# Mutations in a minibinder against bacterial holo-[acyl-carrier-protein] synthase

The target is bacterial holo-[acyl-carrier-protein] synthase: MPNSFMILGIGIDLIETARVAEKLGRSPGLRAKVFSPAEIAYCERMADPAQHFAGRFAAKEALLKALGFGLNGYLDLCDATVENNELGAPFFNFAGELKNIVAERGVARIHLSITHIQLAASAVVILEG

The starting design is an 82-residue minibinder: MRERLLAINDGADWGDPESRQRAIDQMVRALEEVMPPESKQEFVSELDLADDFGQTWNALIFFIKELDPEAAAELLRRARAR

Here is the predicted structure of the unmutated complex.
């Protein structure tokens, strides 16, 4: 059993791979606003970068939903960096003010899962406190 | 732009979905009028990817912060108070 006993939030997002690829192509600066340099480098090494960019975008949107800010909050999406462990499983590494915001909410553990197919990517985020 | 954004925030009924949508649309237009062309393209692209109201709000605050960090801070302060 994990040391946490409460789910503080859950979020899920689903997005079309082609939509993300199109918007990143039309707006070169958008990539840097949404993704950290490490994320860009990782996605560009993959055989199909678009699927991986879409998955990371879905992860960040799922995080936003899990935090439940609604119309009362804000986070910098590039500060929620998605990294992969040695087994290839994704996890968040937070930077900047987001690190403090998550800690102040009492979040002790964050679960992230990402999946994608040719046409779509999806992510789920669970916050435990 | 700051005064306009704050007036839109204060004049909206944030509990009413239609009033909320009108306020967001007004804020989007206010930013578009003053944004540099390259920022406007990025803004439109991020808005097109947003699937709900919270995602749209997050995008708005990001771009307001780029243009006027104090306006973004004040808007967030008022949003948290409602």
């Amino acid at each position: 059993m994990p040391n946490s006993f409460m789910i503080l939030g859950i979020g899920i997002d689903l997005i079309e791979t082609a939509r993300v690829a199109e918007k990143l192509g039309r707006s070169p600066g958008l990539r840097a606003k949404v993704f950290s340099p490490a994320e860009i480098a990782y996605c560009e090494r993959m055989a199909d970068p678009a699927q991986h960019f879409a998955g990371r975008f879905a992860a960040k949107e799922a995080l936003l939903k899990a935090l439940g800010f609604g119309l009362n909050g804000y986070l910098d999406l590039c500060d929620a960096t998605v990294e992969n462990n040695e087994l290839g499983a994704p996890f968040f590494n937070f930077a900047g003010e987001l690190k403090n915001i998550v800690a102040e909410r009492g979040v002790a553990r964050i679960h992230l899962s990402i999946t994608h197919i040719q046409l779509a990517a999806s992510a789920v985020v669970i916050l435990e406190g | 732009m700051r005064e306009r954004l704050l007036a839109i925030n204060d004049g909206a009924d944030w509990g009413d979905p239609e009033s909320r949508q009108r306020a967001i649309d007004q804020m989007v237009r206010a930013l578009e009028e003053v944004m540099p062309p390259e920022s406007k393209q990025e803004f439109v692209s991020e808005l097109d990817l947003a699937d709900d109201f919270g995602q749209t709000w997050n995008a708005l605050i990001f771009f307001i912060k780029e243009l006027d960090p104090e306006a973004a801070a004040e808007l967030l302060r008022r949003a948290r108070a409602r």

The site on the target mixes basic side chains (Arg19, Lys23, Arg26 and Lys33) with hydrophobic ones such as Val20, Leu30 and Phe57, and includes a loop bearing Leu71 and Tyr74. The binder lays helix 3 along the basic stretch, while helices 2, 4 and 5 meet the loop.

All structures here, and all effects on binding, are computed rather than measured. Each variant is made from, and compared with, the best design so far, which I call the reference.

## Trp57 to Val

Trp57 to Val, in binder helix 4, has a neutral predicted influence on binding. The tryptophan rests against target Leu71 and hydrogen-bonds to the Gly73 backbone, whereas valine keeps only the Leu71 contact. The binder also moves, losing some contacts but gaining salt bridges to target Arg26 and Lys33, which may compensate. The starting design remains the reference.

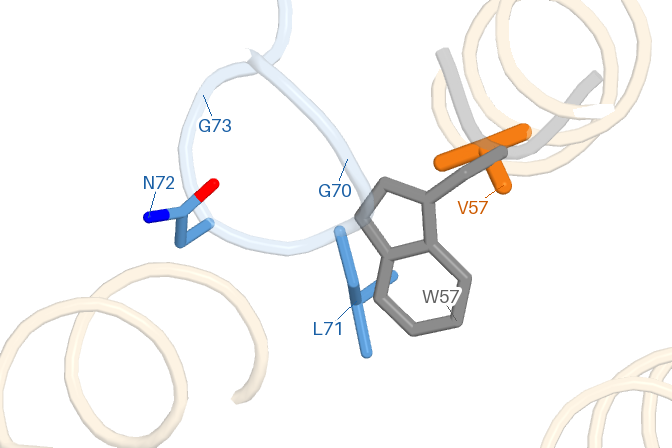
Trp57 to Val beside target residues Gly70 to Gly73, with the old side chain gray, the new one orange and the target's residues blue. Throughout, dashed lines are the polar contacts of just the one model drawn; only those that persist from model to model count as bonds in the text.

## Arg20 to Glu

Arg20 to Glu, in binder helix 2, is expected to improve binding. Both side chains lie against target Leu71, and the salt bridge from binder Glu66 to target Lys33 is lost, so the contacts don't explain the gain. Perhaps a more negative binder suits this basic site. Glu20 is carried forward.

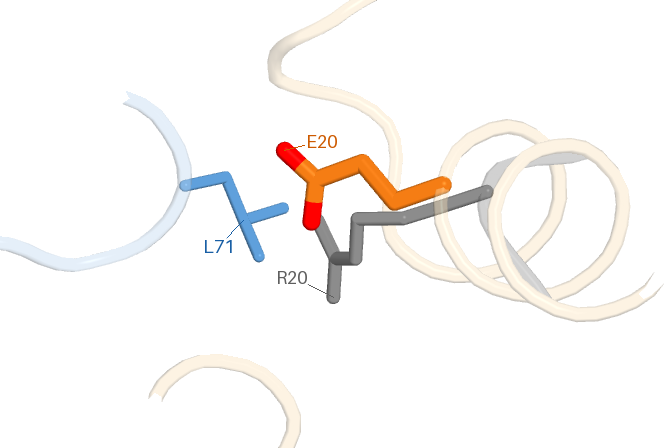
Arg20 to Glu next to target Leu71.

## Glu33 to Ala and Glu42 to Asp

With Glu33 to Ala and Glu42 to Asp, the modelled complex appears more stable than the reference. Binder position 33, in helix 2, has no lasting contact with the target either way. In helix 3, the shorter Asp42 stays against target Gly29 but gives up a hydrogen bond to its backbone. Elsewhere, binder Asp51 gains a salt bridge to target Arg19, and binder Lys65 loses one to target Asp76. Neither mutation can be credited alone, and both join the reference.

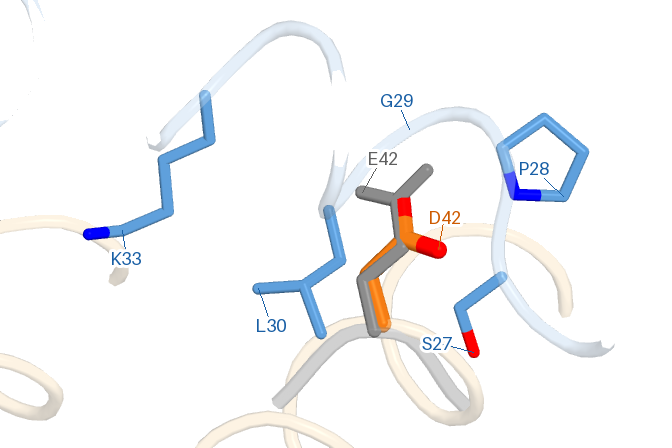
Glu42 to Asp with target Ser27, Pro28, Gly29, Leu30 and Lys33.

## Glu20 to Arg and Leu76 to Glu

I'd call Glu20 to Arg with Leu76 to Glu a heavy loser for predicted binding. Arg20 still touches target Leu71, but undoes the earlier favorable mutation. In binder helix 5, Leu76 covers target Gly73 and Tyr74, while glutamate reaches only Tyr74. A carboxylate is probably a poor substitute at this nonpolar contact, though its share of the loss is unknown. Neither mutation is kept.

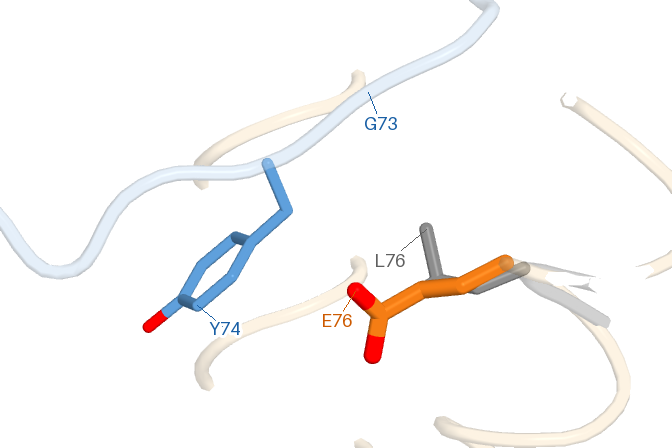
Leu76 to Glu beside target Gly73 and Tyr74.

## Leu49 to Pro

Leu49 to Pro, on the binding face of helix 3, strongly disfavors binding in the prediction. The leucine nestles among target Arg19, Val20, Lys23 and Phe57, and proline holds none of these contacts. Binder Gln41, Asp42 and Ser45 lose contacts too, as might happen if proline, which lacks a backbone amide hydrogen, distorts the helix. Leu49 stays.

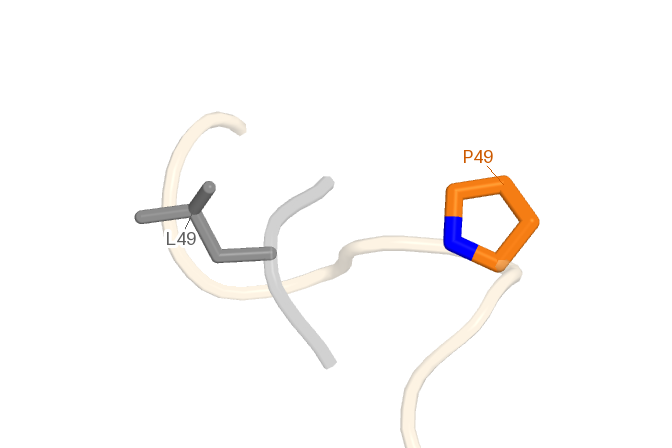
Leu49 to Pro, with the old binder laid onto the new pose and no target residue near enough to draw.

## Trp14 to Phe and Asp42 to Gln

Trp14 to Phe with Asp42 to Gln is expected to weaken binding greatly. Phe14, in a binder loop, still meets target Leu71, and Gln42 still meets target Gly29, although binder Asp51 loses its salt bridge to target Arg19. The smaller ring or the missing charge could matter, but the contacts hardly account for so large a drop. The reference is unchanged.

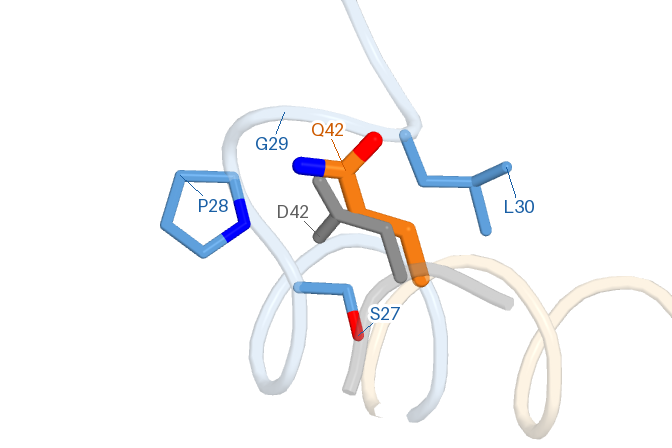
Asp42 to Gln alongside target residues Ser27 to Leu30.

## Gln41 to Ser and Phe63 to Glu

Carrying Gln41 to Ser and Phe63 to Glu, the computed complex appears less stable than the reference. In binder helix 3, Gln41 hydrogen-bonds through its backbone to target Ser27, while serine only grazes Arg26 and Ser27. In helix 4, position 63 trades an aromatic contact with target Lys33 for a salt bridge. Ion pairs pay a price for shedding water and need not beat nonpolar packing, but this variant cannot assign the loss to either mutation. Both are dropped.

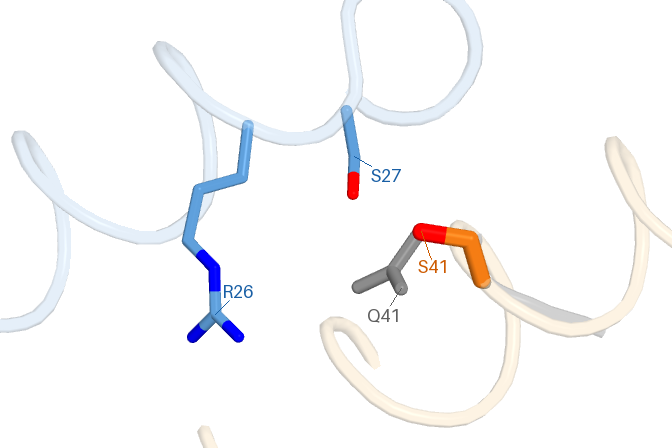
Gln41 to Ser near target Arg26 and Ser27.

## Asp51 to Met

I'd call Asp51 to Met a loser by a wide margin for predicted binding. From the loop between binder helices 3 and 4, the aspartate forms a salt bridge with target Arg19, despite the like charge of target Asp13 nearby. With methionine the binder cannot be placed reliably, so there are no new contacts to read. The aspartate may matter for its charge or for shaping the loop, and it stays.

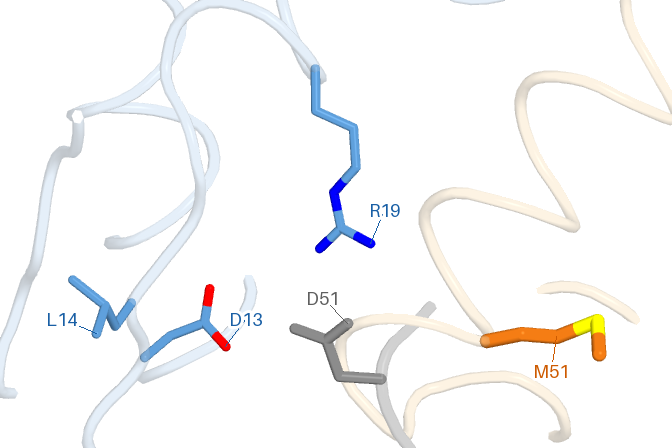
Asp51 to Met, with the variant laid onto the earlier design's pose near target Asp13, Leu14 and Arg19.

## Leu49 to Asp

Leu49 to Asp, within the interface, has a neutral influence on modelled binding. Aspartate gives up target Val20 and Phe57 but forms salt bridges with Arg19 and Lys23, and binder Asp42 gains another with target Arg26. Charge pairing seems to make up for the lost hydrophobic contact. With no net gain, the reference keeps leucine.

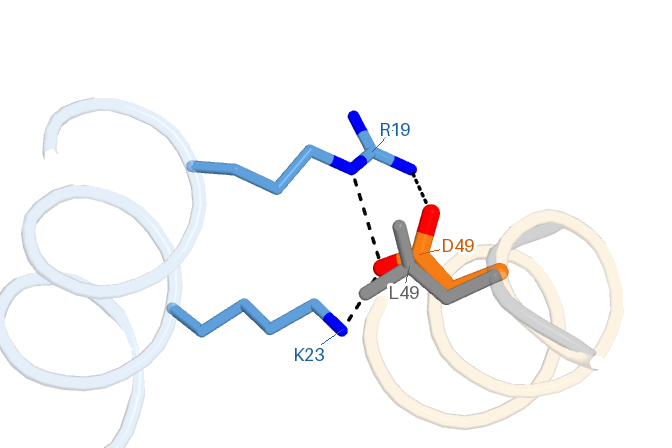
Leu49 to Asp with target Arg19 and Lys23, the old binder laid onto the new pose.

## Asp48 to Pro

Asp48 to Pro, in binder helix 3, is expected to weaken binding sharply. The aspartate pairs with target Lys23 and hydrogen-bonds through its backbone to Arg19, whereas proline only brushes Arg19. The binder settles differently, and its Gln41 and Ser45 lose their hydrogen bonds to target Ser27. New helix 4 contacts apparently cannot offset the lost pairing and possible helix strain. Asp48 is retained.

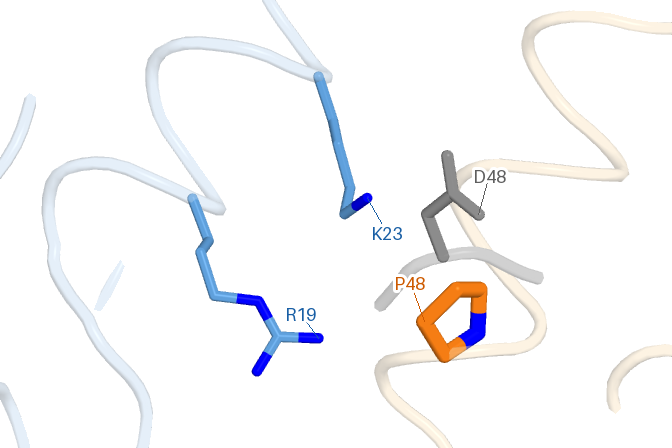
Asp48 to Pro beside target Arg19 and Lys23.

## Ile24 to Trp and Phe62 to Gly

With Ile24 to Trp and Phe62 to Gly, the predicted complex appears about as stable as the reference. Binder Ile24, in helix 2, scarcely reaches target Leu71, and tryptophan finds no consistent partner. In helix 4, Phe62 lies against target Lys33 and Tyr74, while glycine offers only a backbone hydrogen bond to Lys33. New contacts from binder Phe53 and Trp57 to target Leu71 may help balance the missing ring. Neither mutation is carried forward.

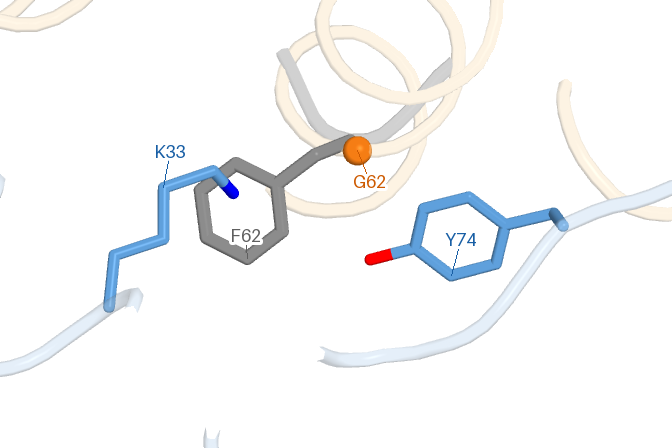
Phe62 to Gly with target Lys33 and Tyr74.

## Glu46 to Trp

I'd call Glu46 to Trp a big winner for predicted binding. The glutamate, in binder helix 3, touches target Leu30 and forms a salt bridge with Lys33. Tryptophan keeps Leu30 and extends to Val34 and Leu77, so it probably fills a hydrophobic patch that the acid leaves uncovered. Target Lys33 is still engaged, gaining a contact with binder Asp42 and a salt bridge with binder Glu66. Trp46 enters the reference.

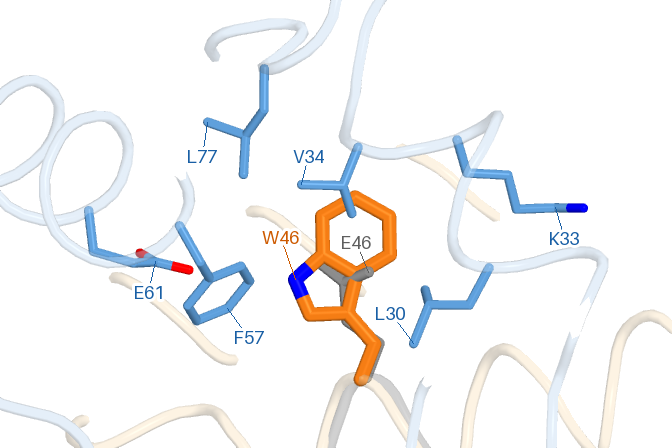
Glu46 to Trp among target Leu30, Lys33, Val34, Phe57, Glu61 and Leu77.

## Gln41 to Ser

Gln41 to Ser on its own has a neutral computed influence on binding. Serine loses the glutamine's hydrogen bond to the target Arg26 backbone, but bonds to target Ser27 through both backbone and side chain. This points to Phe63 to Glu as the costly half of the earlier pair, although the reference has changed since. Gln41 stays.

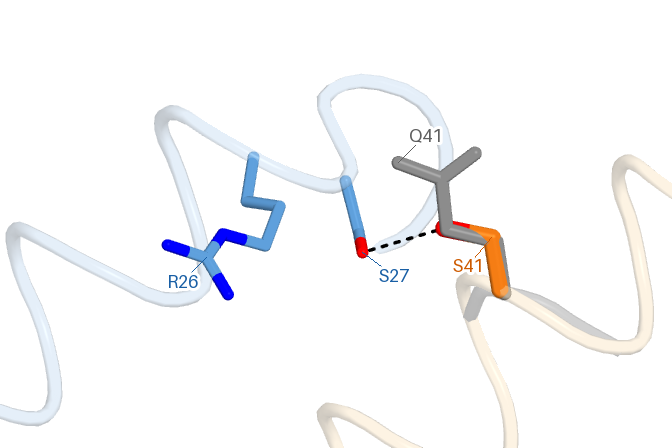
Gln41 to Ser as a single mutation, beside target Arg26 and Ser27.

## Phe62 to Ile

Phe62 to Ile is expected to weaken binding. Isoleucine keeps target Tyr74 but loses Lys33, and contacts gained elsewhere do not make up the difference. The ring is not indispensable, since glycine is tolerated alongside Trp24 in an earlier reference. Phenylalanine and glycine both engage Lys33, which may be what counts, though the differing backgrounds leave that uncertain. Phe62 remains.

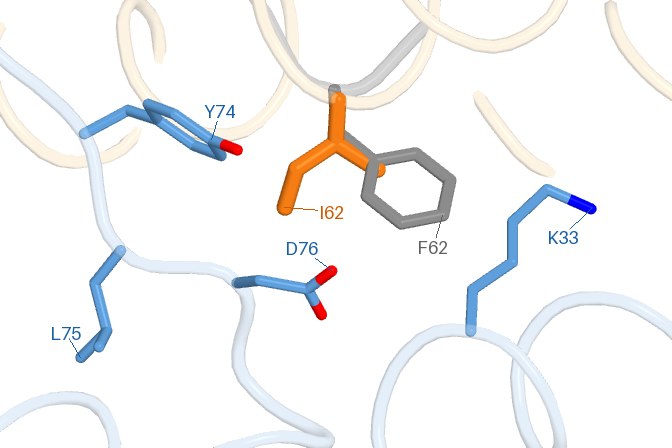
Phe62 to Ile with target Lys33, Tyr74, Leu75 and Asp76.

## Leu49 to Lys

Carrying Leu49 to Lys, the modelled complex appears far less stable than the reference. Leucine here contacts target Ile15, Arg19, Val20, Lys23 and Phe57, and lysine keeps only Ile15. Given the tolerance for aspartate, charge is a likely reason: lysine gives up the same hydrophobic contacts but brings a positive group toward Arg19 and Lys23. Leucine is kept.

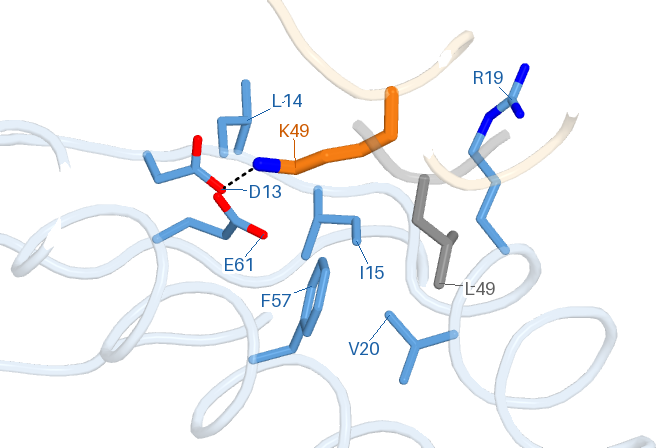
Leu49 to Lys amid target residues including Ile15, Arg19, Val20 and Phe57.

## Ile61 to Trp

I'd call Ile61 to Trp, in binder helix 4, a loser for predicted binding. Both residues touch target Tyr74, but with tryptophan, binder Phe62 loses Tyr74 and binder Leu76 loses target Gly73. Nearby, one salt bridge forms and another breaks. The bulky indole probably crowds its neighbors off the target loop. Ile61 stays.

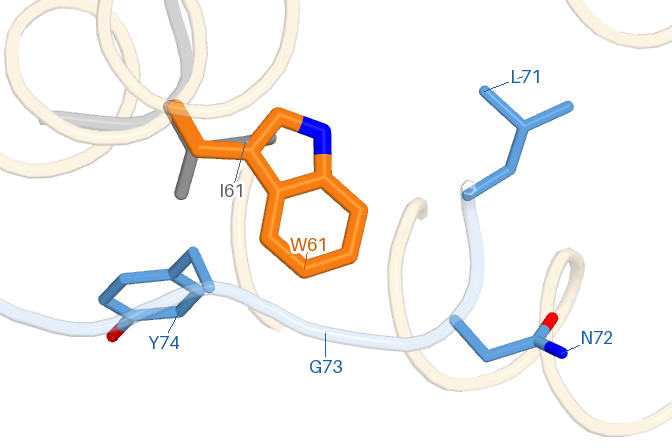
Ile61 to Trp beside target residues Leu71 to Tyr74.

## What this target wants from a binder

The best design carries Arg20 to Glu, Glu33 to Ala, Glu42 to Asp and Glu46 to Trp. It is predicted to bind far better than the start, and its interface is modelled with confidence.

Its sequence is: MRERLLAINDGADWGDPESEQRAIDQMVRALEAVMPPESKQDFVSWLDLADDFGQTWNALIFFIKELDPEAAAELLRRARAR

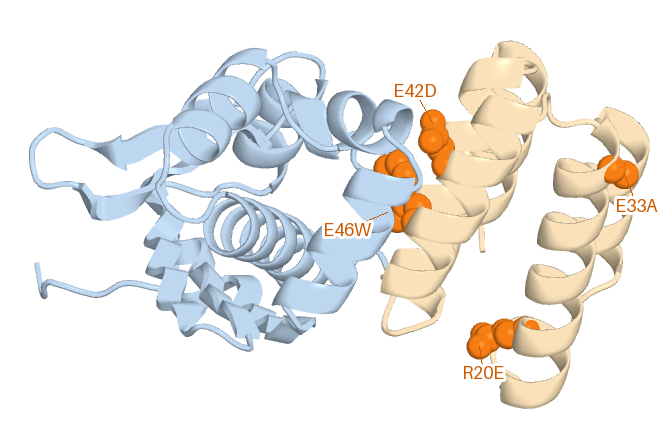
The final complex, with the target pale blue, the binder pale orange and the side chains that differ from the start as orange spheres.

The predictions favor a binder whose helix 3 combines hydrophobic anchors with acids. Position 46 does much better with tryptophan than glutamate against target Leu30, Val34 and Leu77. Position 49 takes either leucine for packing or aspartate for pairing with target Arg19 and Lys23. Aspartates at binder positions 42 and 48 complement target Lys33 and Lys23, and acids are also favored at 20 and 51, for less clear reasons.

Around the target's Leu71 and Tyr74, the predictions favor keeping binder Ile61 and Phe62. Trp14 and Leu76 there, and Phe63 against target Lys33, also look worth keeping, though that evidence comes from paired mutations. Binder positions 41 and 57 tolerate smaller side chains. The changes to avoid, as modelled, are proline at 48 or 49, a positive charge at 49, methionine at 51 and extra bulk at 61.